Antibody variants against the molybdopterin synthase sulfur carrier subunit

A glycine at the very end of the chain is the most distinctive residue of this site on the molybdopterin synthase sulfur carrier subunit from Gammaproteobacteria. The site also takes in the rest of that tail, a pair of phenylalanines on strands and charged residues on a helix. All structures and outcomes here were computed, and none was confirmed by experiment.

Target sequence: MITVLFFAQTRELVGTDQVQVESRFTTVDALREHLAAQEGKWSLALEAGKLLAAVNQAIVPLDTKLNDGDEVAFFPPVTGG

Starting antibody Fv: VH: QVQLQESGPGLVKPSETLSLTCTVSGFSIRYAYWHWVRQAPGKGLEWLGVILVPAGPHYNTPFTSRLTISVDTSKNQFSLKLSSVTAADTAVYYCARSTYDGIAHWGQGTLVTVSS VL: EIVLTQSPDFQSVTPKEKVTITCRASQSVGSYLHWYQQKPDQSPKLLIKHASTLESGIPSRFSGSGSGTDFTLTINSLEAEDAATYYCQQTYSLPWTFGQGTKLEIK

Here is the predicted structure of the unmutated complex.
């Protein structure tokens, strides 16, 4: 299982602070794509061009590999530009 | 209702470390951007830095060598430490919460005086 | 670093007059420019977000306009309680910066 946490405006858009997912995604980006396919504001909240990610409290590129038990955080940048 | 309250010593000697804590109530500290902003007496507002739990801190350039912002999620608090202070660091210090819509939530502010 | 320059630094105004305060950015900030009011011994209070959006609970006599580098805060029909210092602030890029402030006093 992977724990996925949402912060700041991303949390507001998806309407929850976390979800649990199966450990079947090879990268953070694969996980992001899976979650973004849901209805509502999920695709807007998880749009790759402005999204930041952390794995186990370290900021990482979206192509970072995932392991079972990882904690993944998604959040927007603090700036508009 | 989100409330922020600064606490810490009001007087700090030159060359020592200024240390402040912001206690947050009504909201989990994990889920937002938290800021420190200061204002020297009779002067304007100066942004010091920001922290988001998964991202860590980002400091305003003049402060990168002296400033530490950290979070204690178990106490729902975040803190400021500013090392090697001088009289120029005398100011009212505000903790704050933002979204990218600006800063809508501010603490009441606490005056810190740096004096011998 | 984006420098925000306000004009004027100080203005003494008569109640019921229209007041205009400007903020000029050293480079474009898009619409990521916000306005705050600060009364003596109080925390800043967000008035206008994203150049022109009035924050909830702020009287409609306050309005904001502009984009890019040139921004304006307007107070239509000034009231005595509007005596304060006003700051613009950008969230376009880090570090976040504030203008130097504009102090309004009542004649």
């Amino acid at each position: 299982m992977i724990t996925v946490l949402f912060f700041a405006q991303t949390r507001e858009l998806v309407g929850t602070d976390q979800v649990q997912v199966e450990s079947r995604f090879t990268t953070v980006d694969a996980l992001r794509e899976h979650l973004a396919a849901q209805e509502g504001k999920w695709s807007l909240a998880l749009e790759a061009g402005k999204l930041l990610a952390a794995v186990n409290q370290a900021i990482v590129p979206l192509d970072t590999k995932l392991n079972d038990g990882d904690e993944v955080a998604f959040f927007p940048p603090v700036t508009g530009g | 209702q989100v409330q922020l309250q600064e606490s810490g010593p009001g007087l700090v000697k030159p060359s020592e470390t200024l240390s402040l804590t912001c206690t947050v109530s009504g909201f989990s500290i994990r889920y937002a951007y938290w800021h420190w902003v200061r204002q020297a007496p009779g002067k304007g507002l100066e942004w010091l830095g920001v922290i988001l739990v998964p991202a860590g801190p980002h400091y305003n350039t003049p402060f990168t060598s002296r400033l530490t912002i950290s979070v204690d999620t178990s106490k729902n608090q975040f803190s400021l430490k500013l090392s090697s202070v001088t009289a120029a660091d005398t100011a009212v210090y505000y903790c704050a919460r933002s979204t990218y819509d600006g800063i809508a939530h501010w603490g009441q502010g606490t005056l810190v005086t740096v004096s011998s | 670093e984006i420098v925000l320059t306000q004009s004027p630094d100080f203005q003494s105004v008569t109640p019921k007059e229209k007041v205009t305060i400007t903020c000029r950015a050293s480079q474009s900030v898009g619409s990521y420019l916000h306005w705050y009011q600060q009364k003596p011994d109080q925390s800043p209070k967000l008035l206008i977000k994203h150049a022109s959006t009035l924050e909830s609970g702020i009287p409609s006599r306050f309005s904001g306009s502009g984009s890019g580098t040139d921004f304006t805060l307007t107070i239509n029909s000034l009231e005595a309680e509007d005596a304060a210092t006003y700051y613009c602030q950008q969230t376009y890029s880090l570090p976040w910066t504030f203008g130097q402030g504009t102090k309004l006093e009542i004649k």

Numbering is sequential along each chain. Antibody residues are marked VH or VL, and unmarked residues belong to the target. At the start, VH covered Phe7, Phe75 and their neighbours, while VL lay along the tail from Val78 to Gly81.

1. VH Y31F ranked better than the start and became the current lead. Both rings rested against Phe7, Arg11 and Asp17, and the backbone hydrogen bond with Ala8 remained. Removing the hydroxyl cost a hydrogen bond to Asp17, which was evidently dispensable.

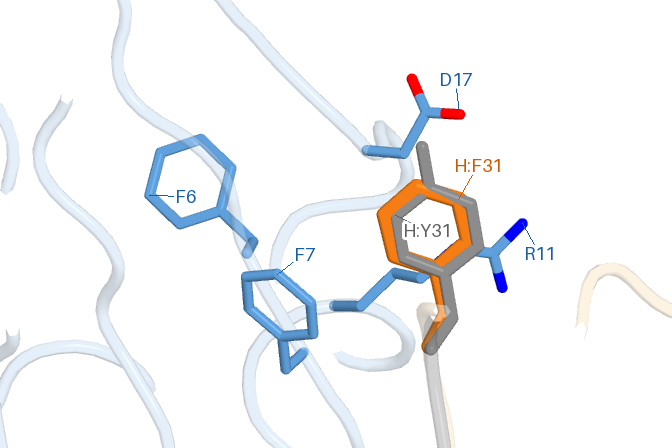
VH Y31F is shown with the old side chain in gray, the new one in orange and target Phe7, Arg11 and Asp17 in blue. Only one of the repeated predictions is pictured each time, with dashes for its possible hydrogen bonds; a bond that most other predictions lack is treated as absent in the text.

2. With VH F31V and VL Y92F, the design came out far behind in the prediction. In the current lead, VH Phe31 lay against Phe7, Arg11 and Asp17, while VL Tyr92 touched Gly81 and shared a backbone hydrogen bond with it. The variant could not be placed reliably, and this design alone could not separate the two replacements.

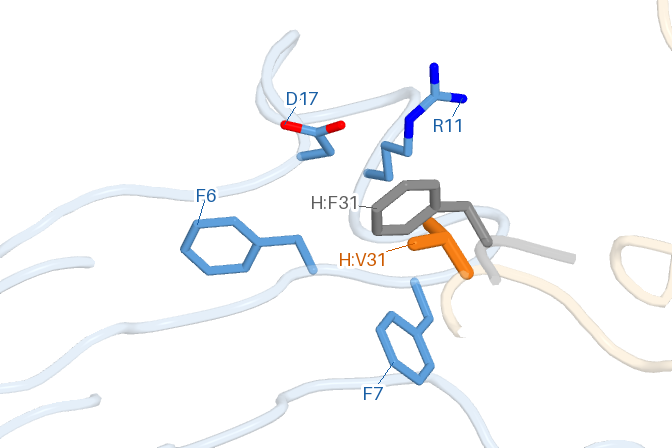
VH F31V is shown near target Phe7, Arg11 and Asp17.

3. VH Y100V with VL W96V improved the modelled interface, and both were carried forward. VH Val100 only grazed Gln9, where the tyrosine had packed, and VL Val96 lost the tryptophan's contact with Val78. However, VH Thr99 gained a backbone hydrogen bond with Gln9. Smaller side chains may have let CDR-H3 settle differently, though neither replacement could be credited alone.

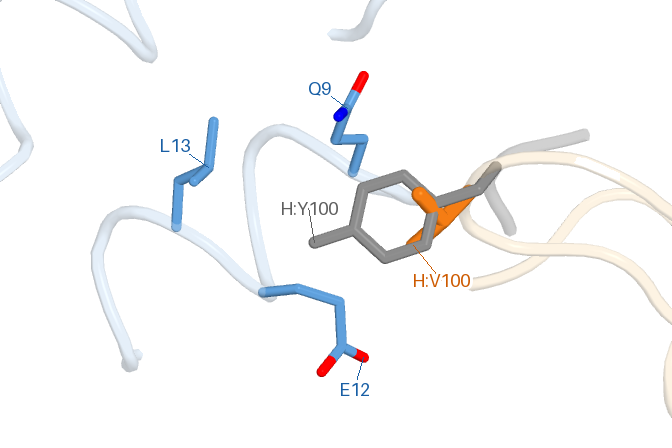
VH Y100V is shown near target Gln9, Glu12 and Leu13.

4. VH F31V by itself ranked far worse than the current lead. No dependable complex was predicted, so this replacement was damaging even without VL Y92F. A short, branched valine probably could not span the surface that the ring had covered across Phe7, Arg11 and Asp17.

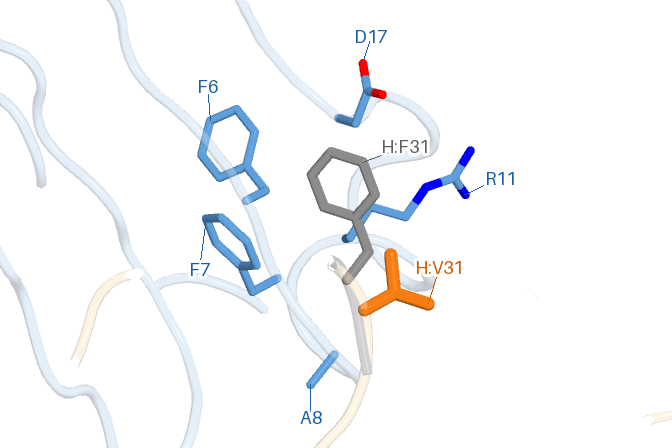
VH F31V is shown with target Phe7, Ala8, Arg11 and Asp17.

5. VH R30S made the antibody far less likely to bind, by the model. The arginine had only brushed Leu5 and Phe7, yet the serine variant's placement was uncertain. Such light contacts did not explain so large a loss.

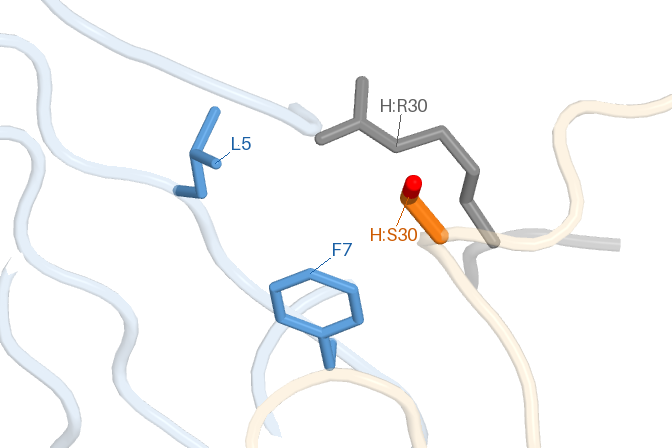
VH R30S is shown beside target Leu5 and Phe7.

6. After VH A55G, the modelled interface deteriorated sharply. The alanine had rested on Phe75, and the glycine variant found no convincing position on the target. Glycine removes a methyl group and frees the backbone, and either change could have unsettled CDR-H2.

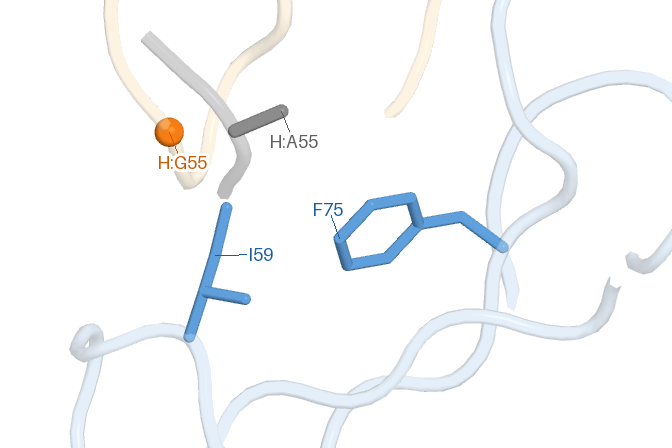
VH A55G, laid onto the earlier design's pose, is shown near target Ile59 and Phe75.

7. VL Y32D/T91A fell far behind in the prediction. Both original residues had engaged Gly80, the tyrosine by packing and the threonine through a backbone hydrogen bond. The new complex was too uncertain to interpret. A carboxylate may have been a poor neighbour for the tail, but its effect could not be separated from that of the alanine.

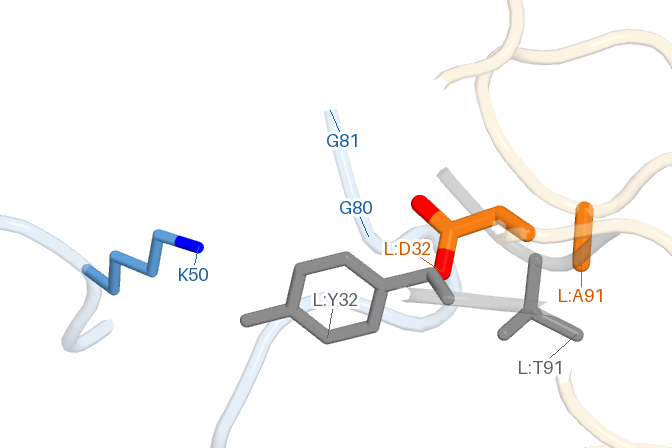
VL Y32D/T91A is shown with target Lys50, Gly80 and Gly81.

8. With VH A32E, the modelled interaction got stronger, and this design became the current lead. The alanine had made no consistent contact, whereas the glutamate sat near the like charge of Glu12, normally an unfavorable arrangement. Elsewhere, VH Arg97 gained a salt bridge with Glu12, while VH Val50 left Val78 and VH Thr99 lost its bond with Gln9. The new bridge may have outweighed these costs, so a replacement is best judged along with its neighbours.

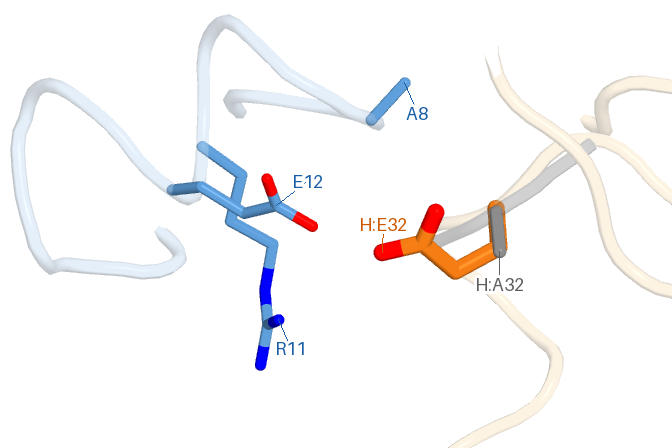
VH A32E is shown near target Ala8, Arg11 and Glu12.

9. VH L52V with VL Y32E ranked far worse. The leucine had bridged Phe7 and Phe75, and the tyrosine had touched Gly80 and, in the current lead, hydrogen-bonded to Lys50. No trustworthy arrangement emerged for the variant. Shorter reach toward the two rings, a charge beside the tail, or both could have been responsible.

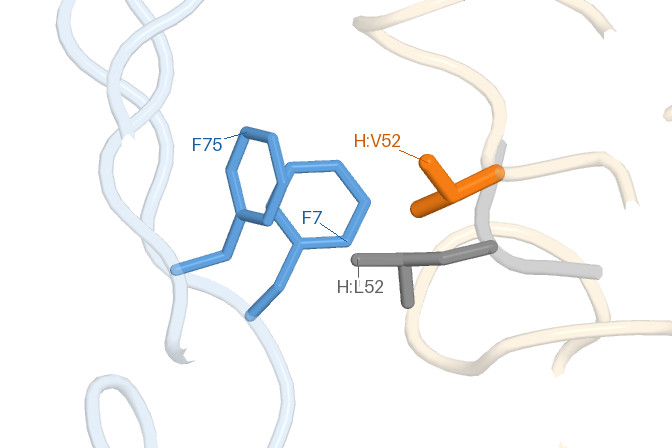
VH L52V is shown beside target Phe7 and Phe75.

10. VL Y32R/T91A made the modelled interaction much weaker. The arginine still lay against Gly80, and the alanine kept the backbone hydrogen bond to it. VH Val50 and VH Ala55 even regained contact with Val78 and Ile59, respectively, so the contacts did not account for the loss. This design shared both VL T91A and a charge at VL position 32 with design 7, leaving both under suspicion.

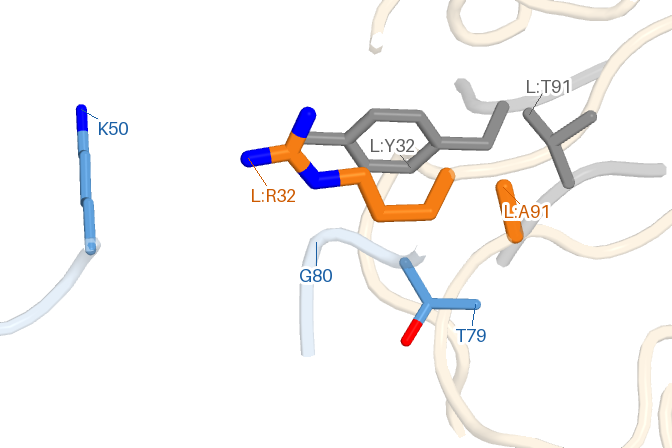
VL Y32R/T91A is shown with target Lys50, Thr79 and Gly80.

11. VH H35Q came out ahead in the prediction and was kept in the current lead. The histidine had scarcely reached Val78, and the glutamine made no lasting target contact. VH Tyr33 lost its hydrogen bond to the Val78 backbone, and the salt bridge from VH Arg97 to Glu12 disappeared. These changes left the gain unexplained.

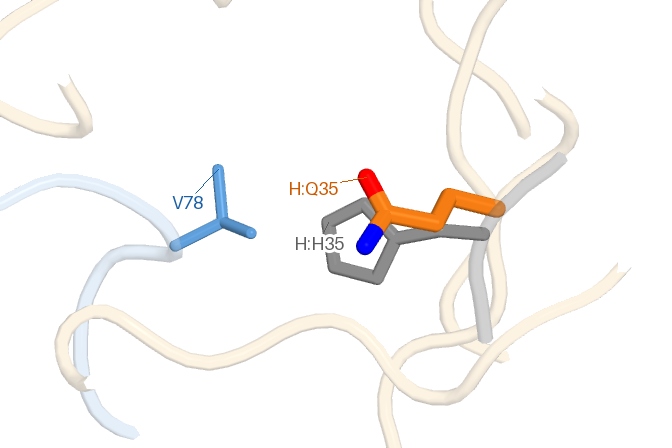
VH H35Q is shown near target Val78.

12. With VH V100G, the design ranked worse. The valine had by now settled against Thr79, whereas glycine held no contact. The hydrogen bond and salt bridge lost in design 11 both returned without rescuing the result. A side chain here probably helped by touching the tail or by restraining CDR-H3.

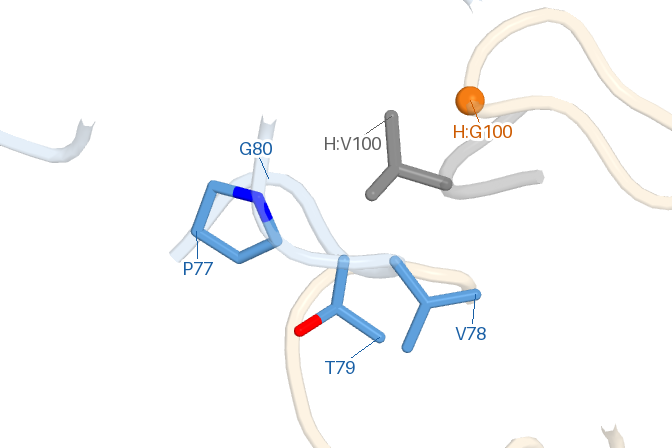
VH V100G is shown beside the target tail from Pro77 to Gly80.

13. VH Y33L caused the modelled interface to deteriorate greatly. The tyrosine had fitted against Ala8, Pro77 and Val78 and hydrogen-bonded to the Pro76 backbone. Leucine offers neither a flat ring nor a hydroxyl, which may be why the model could not settle on a complex.

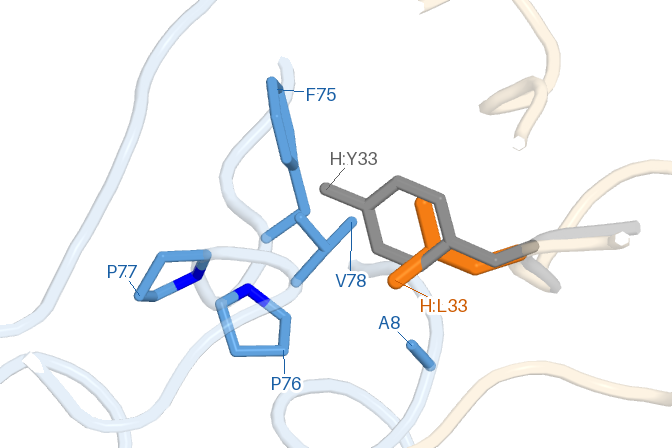
VH Y33L is shown with target Ala8, Pro76, Pro77 and Val78.

14. VH F31L left the design far less likely to bind, by the model. Leucine kept the backbone bond with Ala8 and the packing against Arg11 and Asp17, but lost Phe7. A new salt bridge from VH Glu32 to Arg11 did not compensate. Together with the valine result, this suggested that the position needed a ring that could reach Phe7.

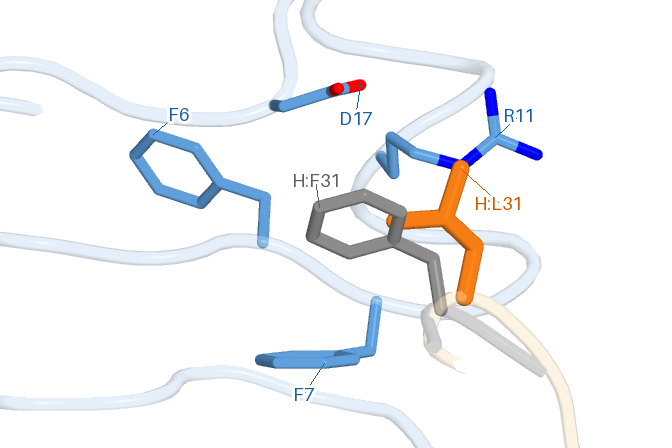
VH F31L is shown near target Phe7, Arg11 and Asp17.

15. VH R30M/P54A ranked far worse. The arginine had skimmed Leu5, Phe7 and Glu71, and methionine skimmed only Phe7. The proline had nestled against Phe7, Ala73 and Phe75, and alanine retained only Phe7. Lost proline packing was a plausible cause, but design 5 had shown that replacing VH Arg30 alone could also be costly.

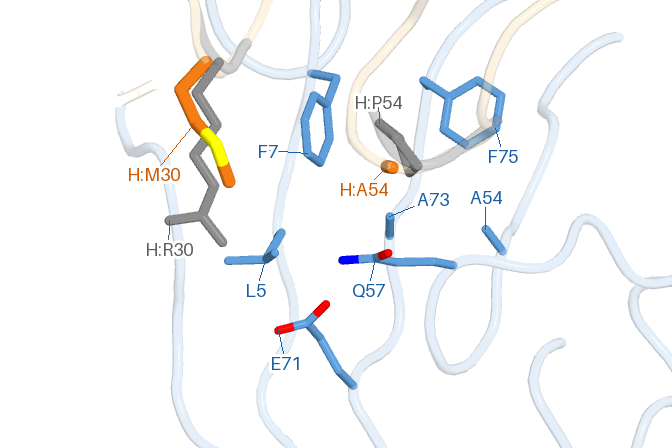
VH R30M/P54A is shown with target Leu5, Phe7, Glu71, Ala73 and Phe75.

16. VL Y32T came out about level in the prediction, and the current lead kept its tyrosine. Threonine made only glancing contact with Gly80, where the ring had packed. The ring therefore seemed unnecessary, so the earlier losses more likely arose from the introduced charges or the accompanying replacements.

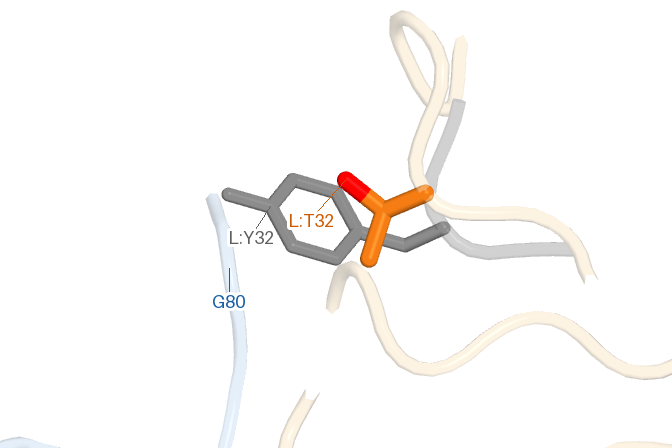
VL Y32T is shown beside target Gly80.

17. With VH E32R, the modelled interaction got far weaker. Arginine removed the like-charge pairing with Glu12, yet the variant had no reliable placement. Its bulk, or repulsion from nearby Arg11, may explain why it suited a position tolerant of alanine and glutamate so poorly.

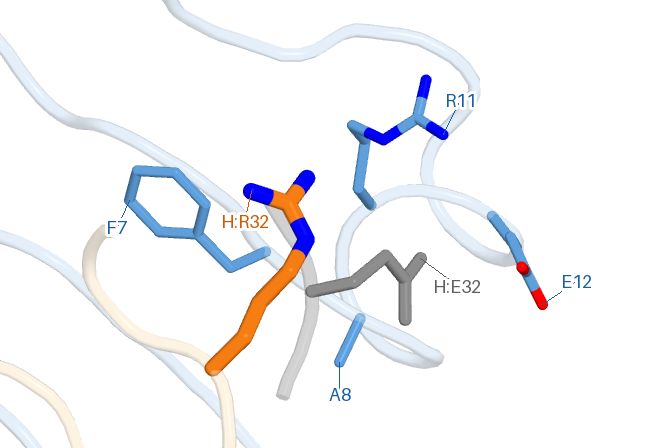
VH E32R is shown near target Phe7, Ala8, Arg11 and Glu12.

18. VH F31W ranked about the same as the current lead and was not carried forward. Tryptophan preserved the contacts with Phe7, Arg11 and Asp17 and the backbone bond with Ala8, and also reached Leu5. This fitted a preference for an aromatic ring, with no evident benefit from a larger one.

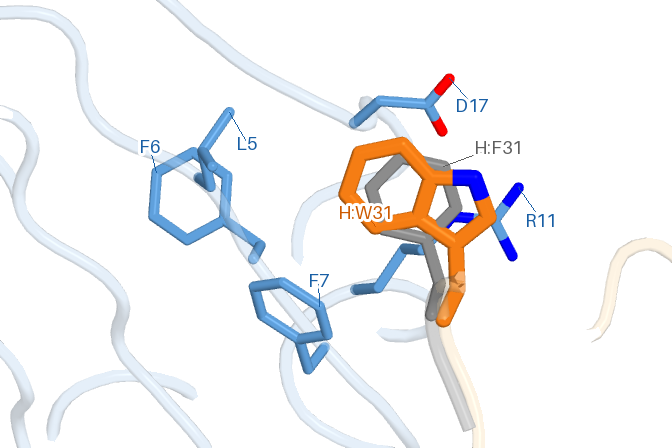
VH F31W is shown with target Leu5, Phe7, Arg11 and Asp17.

The best overall was design 11, carrying VH Y31F/A32E/H35Q/Y100V and VL W96V. It ranked far better than the start, and its interface was predicted with confidence.

Final sequence: VH: QVQLQESGPGLVKPSETLSLTCTVSGFSIRFEYWQWVRQAPGKGLEWLGVILVPAGPHYNTPFTSRLTISVDTSKNQFSLKLSSVTAADTAVYYCARSTVDGIAHWGQGTLVTVSS VL: EIVLTQSPDFQSVTPKEKVTITCRASQSVGSYLHWYQQKPDQSPKLLIKHASTLESGIPSRFSGSGSGTDFTLTINSLEAEDAATYYCQQTYSLPVTFGQGTKLEIK

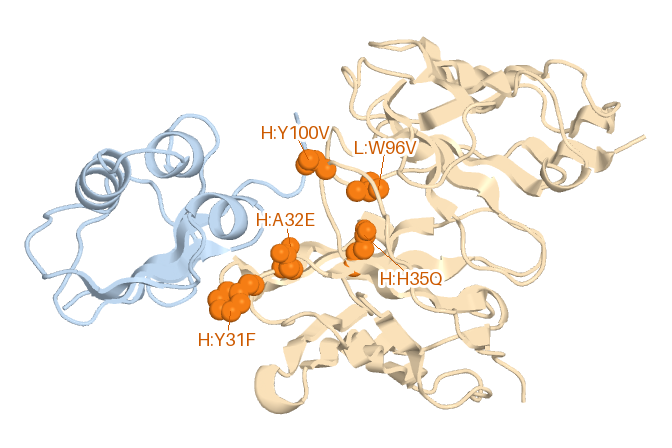
The whole final complex is shown with the target in pale blue, the antibody in pale orange and the side chains that differ from the start as orange spheres.

On the strands, the predictions favored nonpolar cover for Phe7 and Phe75. VH position 31 called for an aromatic ring, preferably phenylalanine or tryptophan. VH Leu52, Pro54 and Ala55 completed that surface, although only the alanine was tested alone. VH Arg30 was worth keeping despite its faint contacts.

Along the tail, the predictions favored VH Tyr33 against Pro76 to Val78, and valine over glycine at VH position 100 beside Thr79. VL Thr91 and VL Tyr92 held the terminal glycines through backbone hydrogen bonds, VL Leu94 lay against Val78 and Thr79, and VL position 32 accepted tyrosine or threonine. Glutamate at VH position 32 and glutamine at VH position 35 were also preferred, perhaps for indirect reasons.

By the model, the choices to avoid were valine or leucine at VH position 31, leucine at VH position 33, serine at VH position 30, arginine at VH position 32 and glycine at VH positions 55 and 100. Charged residues at VL position 32 also warranted caution, though they were only tried alongside other replacements.